# Mutations in a minibinder against Helotiales ureidoglycolate hydrolase

An arginine stood out among the largely uncharged loop residues at this site on ureidoglycolate hydrolase from Helotiales. A 90-residue minibinder faced the site with its first and third helices. All structures and outcomes here were computational predictions, not measurements.

Target sequence: MPVTIKANIKEKIIHTKLLNQDDFATFGTVIQNPAPAVIPSSTIKTLPPNAVQANQGTALKYLDVTHMKDYYGSAPSQRVANAVMNMFVCAPRSLLPSHDSNIGGLFPVTILERHPFTTQTFIPLGISPSEQEDVCYLVVVAPSLTPSSVDETLPVPVLSPQTSTSDDNVDNLPGRGLPDLNRIQAFLANGSQAVTYGAGTWHAPMVVVGKKPIDFVVVQFANGVGIEDCQEAELETTDKDICMAVPKFSRNATWKL

Starting binder: GLEGYRRFFRWAEGLFREARRELKKARREGRASRRAEELYRELKRLLAELKRLLDEGDDSPEVLEKIKELRDKITDIIDELFTKHFRYRF

Predicted complex (target, then binder):
Amino acid sequence: MPVTIKANIKEKIIHTKLLNQDDFATFGTVIQNPAPAVIPSSTIKTLPPNAVQANQGTALKYLDVTHMKDYYGSAPSQRVANAVMNMFVCAPRSLLPSHDSNIGGLFPVTILERHPFTTQTFIPLGISPSEQEDVCYLVVVAPSLTPSSVDETLPVPVLSPQTSTSDDNVDNLPGRGLPDLNRIQAFLANGSQAVTYGAGTWHAPMVVVGKKPIDFVVVQFANGVGIEDCQEAELETTDKDICMAVPKFSRNATWKL
Amino acid sequence: GLEGYRRFFRWAEGLFREARRELKKARREGRASRRAEELYRELKRLLAELKRLLDEGDDSPEVLEKIKELRDKITDIIDELFTKHFRYRF
Repeated sequence: MPVTIKANIKEKIIHTKLLNQDDFATFGTVIQNPAPAVIPSSTIKTLPPNAVQANQGTALKYLDVTHMKDYYGSAPSQRVANAVMNMFVCAPRSLLPSHDSNIGGLFPVTILERHPFTTQTFIPLGISPSEQEDVCYLVVVAPSLTPSSVDETLPVPVLSPQTSTSDDNVDNLPGRGLPDLNRIQAFLANGSQAVTYGAGTWHAPMVVVGKKPIDFVVVQFANGVGIEDCQEAELETTDKDICMAVPKFSRNATWKL
Repeated sequence: GLEGYRRFFRWAEGLFREARRELKKARREGRASRRAEELYRELKRLLAELKRLLDEGDDSPEVLEKIKELRDKITDIIDELFTKHFRYRF
């Protein structure tokens, strides 16, 4: 049974921003070509940041664009996980009308989920360069609250200094707490961007809001125990749902924010 | 050590209490599943055995192997109950 959260927040309309790494940093990583105008060549005088030449100069390799992590070693069942890829074929979703002339439509979010023992990466597939600005999806995330009695039974990774040598950001998982609905954020992503949710990041199911469906390759670890993989929070509201404001499409085939 | 298995037991015990609530609801609504009732009874039996072994504190290789087998059986029962019988989504 999902945990039910009373959604008693001031603002029921959450405005979107363009997806970017700085604003997304606490939730995970944004994956994209950082320099799409640069053509690989052995004659490049100055490499873009974080790039190395490969294949005798015919390729550029951008390092560390994301990291996949498996935390199932600390899950209650101790069942071994494997890396898996799924195809998520997502149709565009209908939007509710808005009286605000700056809003193209409203998308209600009634559920958040997390995968406490694995990262999860969504990669749009089959999008041509000319289509990338017409293909968009909504990324909705929330930070975790501090732990309380209502989350006592929700398992999360346990990292021990005796079993880990890491002293970097690997140990900065969001913890046991339920989603902080006062800090929900919504991002609009295009077809040139993929996203990794950090393990345990509260997020809405993926929502396509552009004109065309998106096929996603989804990469994660899975151990075959569904009850361990996914934790859900249903958002209970008294009068109106919490809605993400999707901007209007401009005549230049770009989203107007 | 045994602390990992005690953490497992606390997790499984919490889900056992949830399964009890779901079965009581299903019985009252006239939709009890025979398979879910069988799994619940087996889960109760296996959790009692696991608790006994953990309370004894024996961490010999033979007892640890028995504890592992109980963990794996309990895991499969819990997963079937919640994914197939109680309409949980994943």

Each variant was built from and compared with the reference, the best design up to that point. Target residues are marked as such; all others belong to the binder.

## Variant 1: R to F at position 7, E to P at 22, R to Y at 71

The predicted loss was large, and the binder could not be placed reliably. R7 and R71 had hydrogen-bonded to the target backbone. Losing those bonds, or distorting helix 1 with proline, may have been responsible.

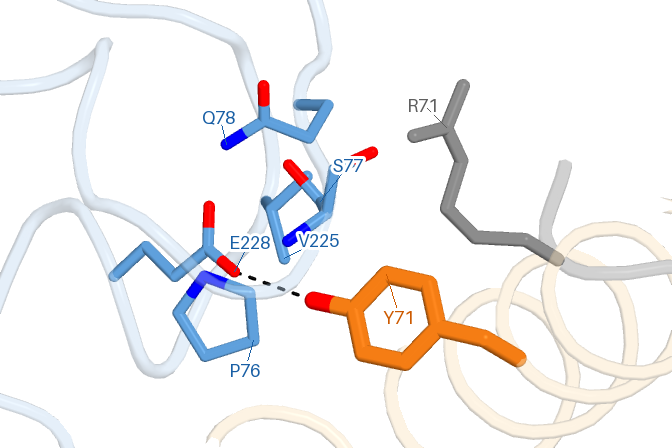
R to Y at position 71 near target S77 and Q78, with the old side chain gray, the new orange and target residues blue. These views use one predicted model apiece and draw its polar contacts as dashes; only those that persist from model to model count as bonds in the text.

## Variant 2: E to K at position 18, I to L at 78, F to Y at 90

This variant ranked better and became the reference. Position 18 still lay against target M1, position 78 still grazed target I227, and position 90 lost a marginal contact. Changes elsewhere in helix 1 may explain the gain: W11 hydrogen-bonded to the backbone of target T153, L15 packed against that threonine, and E22 reached target M1.

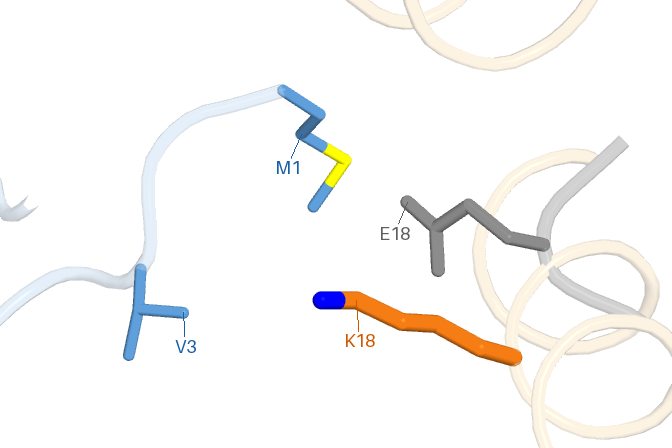
E to K at position 18 beside target M1 and V3.

## Variant 3: F to L at position 82, T to S at 83, Y to L at 90

These mutations came out behind in the prediction. L82 met target I227, but the smaller S83 gave up threonine's packing against target G226. E22 and F86 also left target M1, suggesting a looser hold on the target's N-terminus.

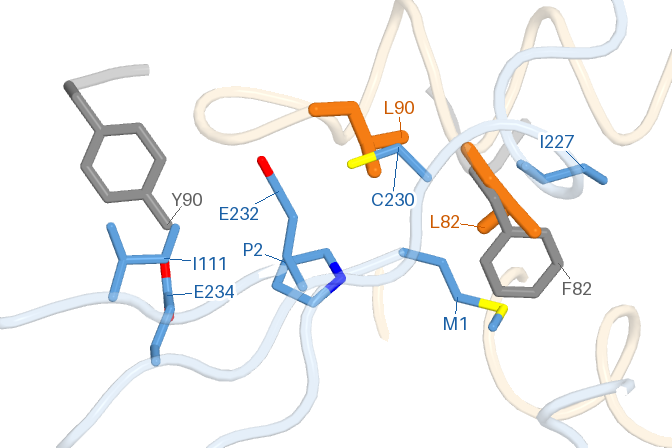
F to L at position 82 and Y to L at 90, near target M1 and I227.

## Variant 4: R to H at position 71, D to I at 79

The pair ranked far worse, with no dependable pose. In helix 3, R71 had hydrogen-bonded to the backbone of target S77, and D79 to that of target G226 and I227. Histidine may have been too short, and isoleucine's side chain cannot form hydrogen bonds.

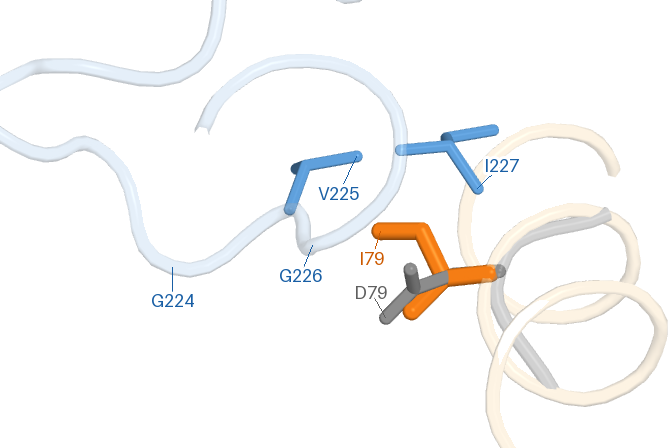
D to I at position 79, overlaid on the reference pose, near target G226 and I227.

## Variant 5: R to V at position 71, T to R at 75, F to K at 82

This set was expected to reduce affinity greatly, and its placement was uncertain. Valine could not replace the R71 hydrogen bond, and arginine may have crowded the space T75 had occupied against target S77 and V225.

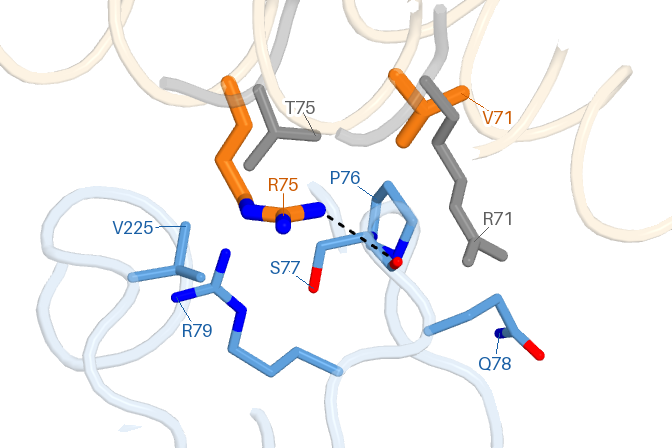
R to V at position 71 and T to R at 75, near target S77 and V225.

## Variant 6: K to H at position 18, E to Y at 22

The ranking was essentially unchanged, and the reference stayed. Both old residues had packed against target M1; H18 only brushed it, while Y22, F82 and F86 lost it. Those contacts therefore seemed dispensable here.

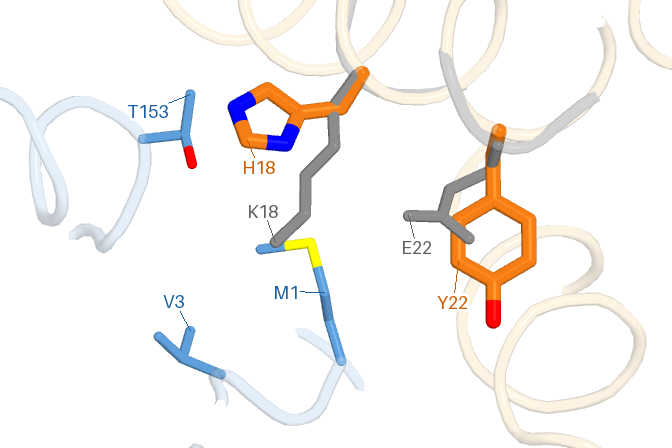
K to H at position 18 and E to Y at 22, near target M1 and T153.

## Variant 7: L to D at position 15, F to L at 86

A large predicted loss followed. Position 15 left target T153, position 86 left target M1, and the binder shifted, separating W11 from target I227. Placing a charge where leucine had packed was a plausible cause.

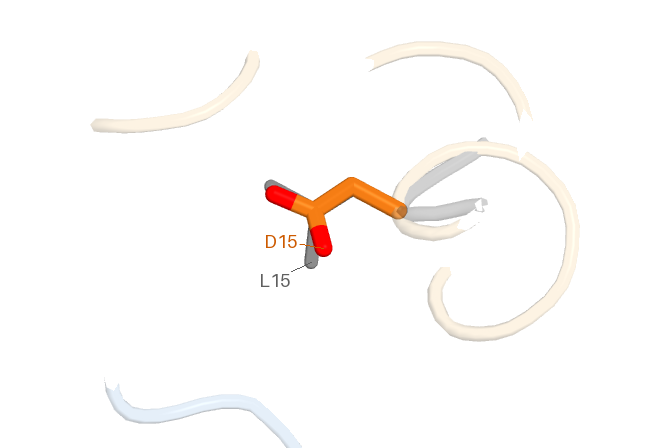
L to D at position 15, with the old binder overlaid on the new pose.

## Variant 8: R to Y at position 7, L to H at 15, T to V at 75

The variant ranked worse. Y7 gained contacts with target S74 and P76, and V75 preserved threonine's packing. However, both H15 and W11 lost their hold on target T153, which may have outweighed the additions.

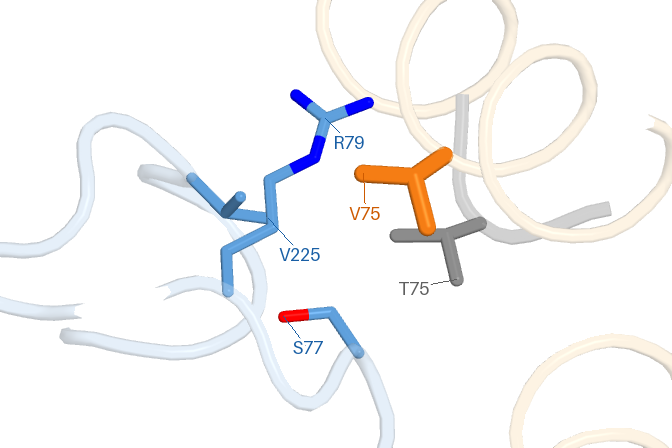
T to V at position 75 among target S77, R79 and V225.

## Variant 9: E to R at position 22, R to A at 71, D to S at 72

This combination came out far behind in the prediction. Although S72 added a hydrogen bond to target R79, R22 left target M1 and A71 lost target S77 and Q78. Since variant 6 had tolerated losing the position 22 contact, truncating R71 was the likelier cause.

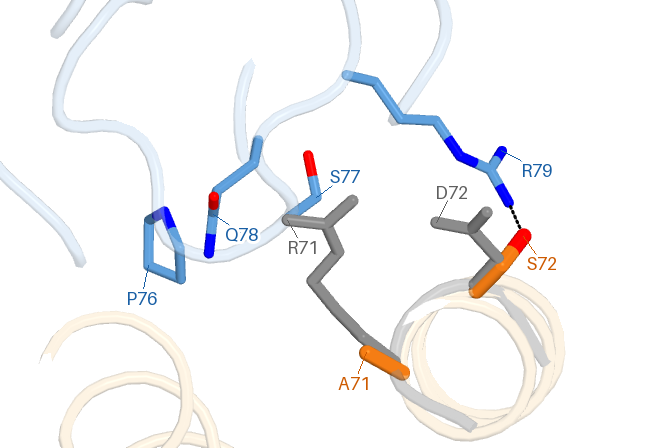
R to A at position 71 and D to S at 72, near target S77, Q78 and R79.

## Variant 10: R to H at position 7, F to L at 8, T to Q at 75

Predicted affinity fell sharply, and no reliable pose emerged. F8 had rested on target P76 and S77, and T75 on target S77 and V225. Removing the ring or lengthening the threonine may have spoiled that fit.

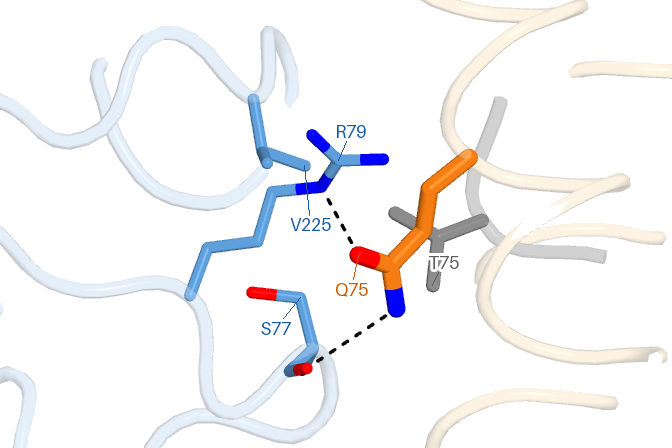
T to Q at position 75 near target S77, R79 and V225.

## Variant 11: D to E at position 76, D to T at 79

These mutations ranked far worse. E76 kept the salt bridge to target R79, but T79 lost aspartate's hydrogen bonds to target G226 and I227, probably releasing an anchor. W11 and L15 also parted from target T153.

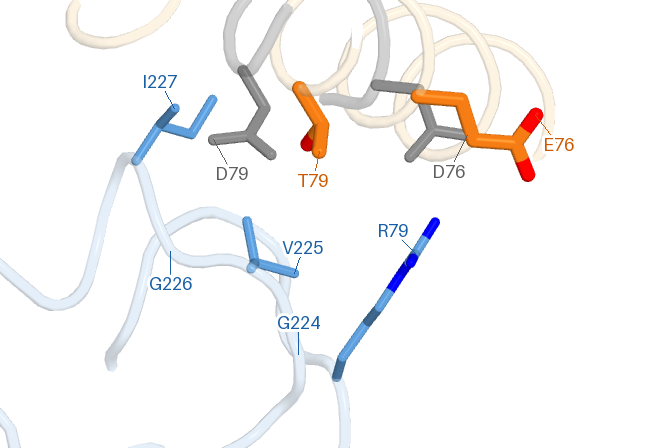
D to E at position 76 and D to T at 79, near target R79, G226 and I227.

## Variant 12: F to M at position 8, R to M at 71, F to V at 86

The result was a large predicted loss, without a trustworthy pose. Methionine offered neither the flat ring that had covered target P76 nor the polar tip that had bonded to target S77; either absence could have mattered.

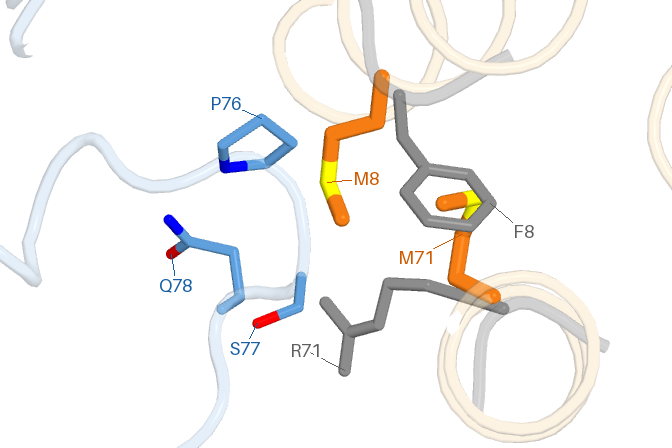
F to M at position 8 and R to M at 71, near target P76 and S77.

## Variant 13: D to N at position 79, Y to R at 88

The prediction was about level, so neither mutation was kept. N79 hydrogen-bonded to the backbone of target G224 and G226, while R88 made only glancing contacts. Hydrogen bonding at position 79 thus appeared to matter more than charge.

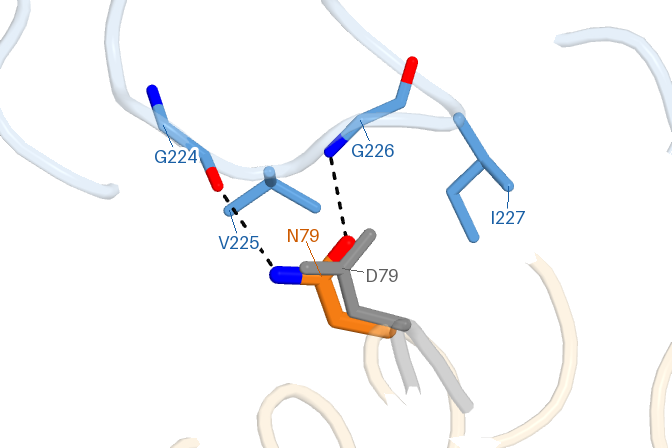
D to N at position 79 beside target G224, V225 and G226.

## Variant 14: R to L at position 7, D to Y at 72, F to L at 86

This variant ranked about the same and was not adopted. L7 gave up only faint contacts, and Y72 retained the backbone hydrogen bond to target R79 while adding packing. L86 again missed target M1, and its tolerance here pointed to D15 as the main problem in variant 7.

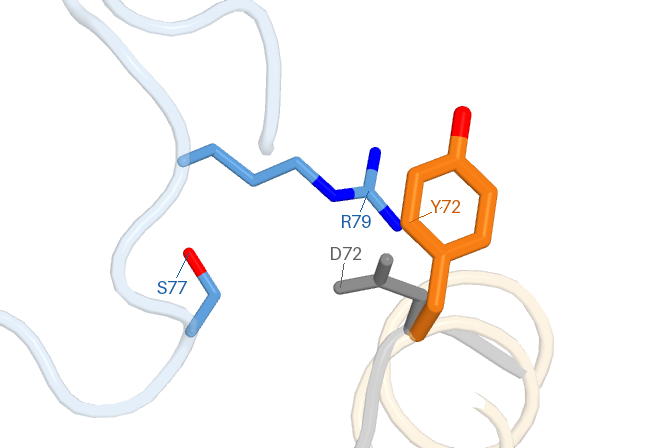
D to Y at position 72 beside target S77 and R79.

## Variant 15: F to Y at position 8, R to Y at 17, L to M at 78

These changes were expected to reduce affinity. M78 packed against target I227, but Y8 lost target S77, Y17 made no lasting contact, and W11 and L15 left target T153. The added hydroxyl at position 8 may have nudged helix 1, although no variant isolated it.

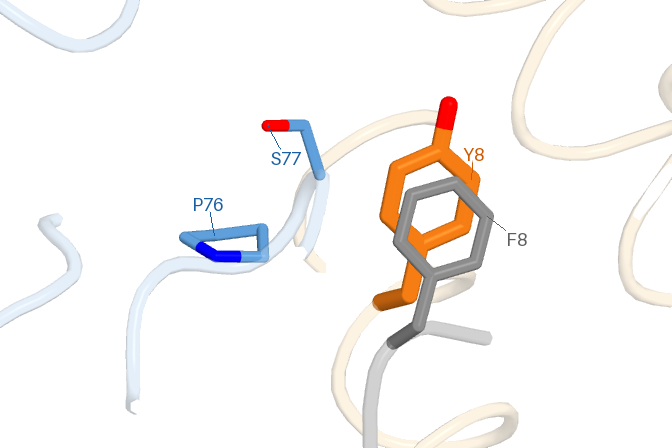
F to Y at position 8 beside target P76 and S77.

## Variant 16: E to L at position 22, D to E at 76

The pair came out behind in the prediction. L22 lost target M1. As in variant 11, E76 kept its salt bridge while the D72 backbone lost its bond to target R79, suggesting that the longer acid repositioned that arginine.

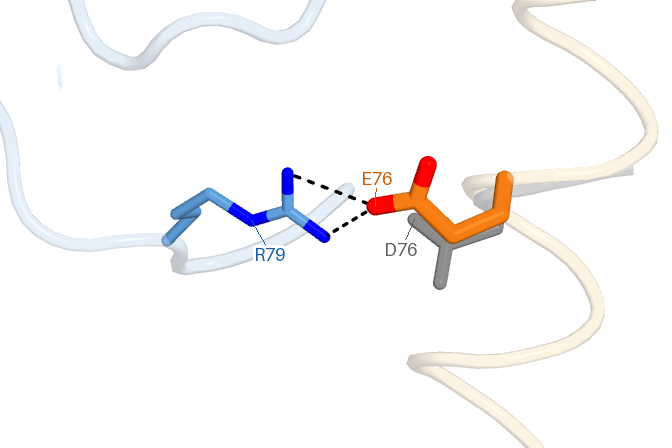
D to E at position 76 beside target R79.

## Variant 17: G to I at position 4, L to M at 15

A predicted gain made this the new reference. I4 packed against target Q78, where glycine had offered no side chain, and M15 stayed against target T153. The added packing may have outweighed two lost contacts, W11 with target P155 and K18 with target M1, but the mutations were not tested separately.

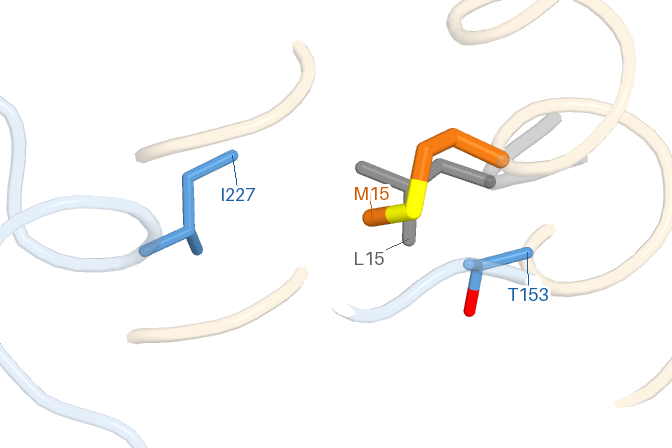
L to M at position 15 near target T153 and I227.

## The final design and what the predictions favored

Variant 17 ranked best overall and had a confidently predicted interface. It carried its own two mutations plus the three from variant 2.

Final binder: GLEIYRRFFRWAEGMFRKARRELKKARREGRASRRAEELYRELKRLLAELKRLLDEGDDSPEVLEKIKELRDKITDILDELFTKHFRYRY

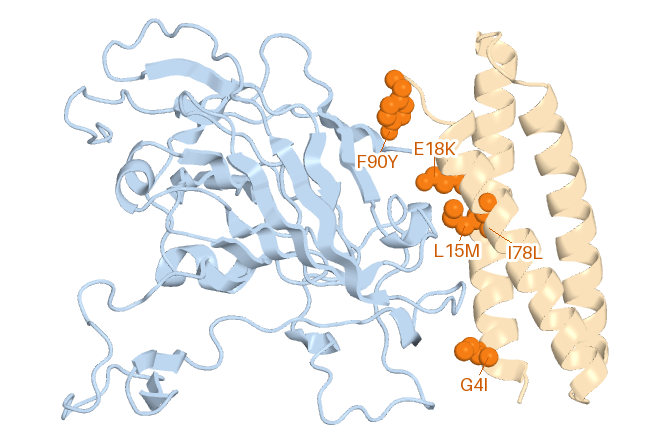
The final complex, with the target pale blue, the binder pale orange and mutated side chains as orange spheres.

In helix 3, the predictions favored polar side chains that engaged the target's loops: arginine at 71 for the backbone of target S77, aspartate at 76 for target R79, and aspartate or asparagine at 79 for the backbone around target G226. A compact threonine at 75 fitted between them. In helix 1 they favored nonpolar packing, with I4 against target Q78, F8 and W11 against target P76, and leucine or methionine at 15 against target T153.

Positions 18, 72, 86 and 88 appeared more tolerant. Although mutations were always tested in groups, the predictions argued against replacing R71, F8 or T75, lengthening D76, putting a β-branched residue at 79, or making position 15 polar.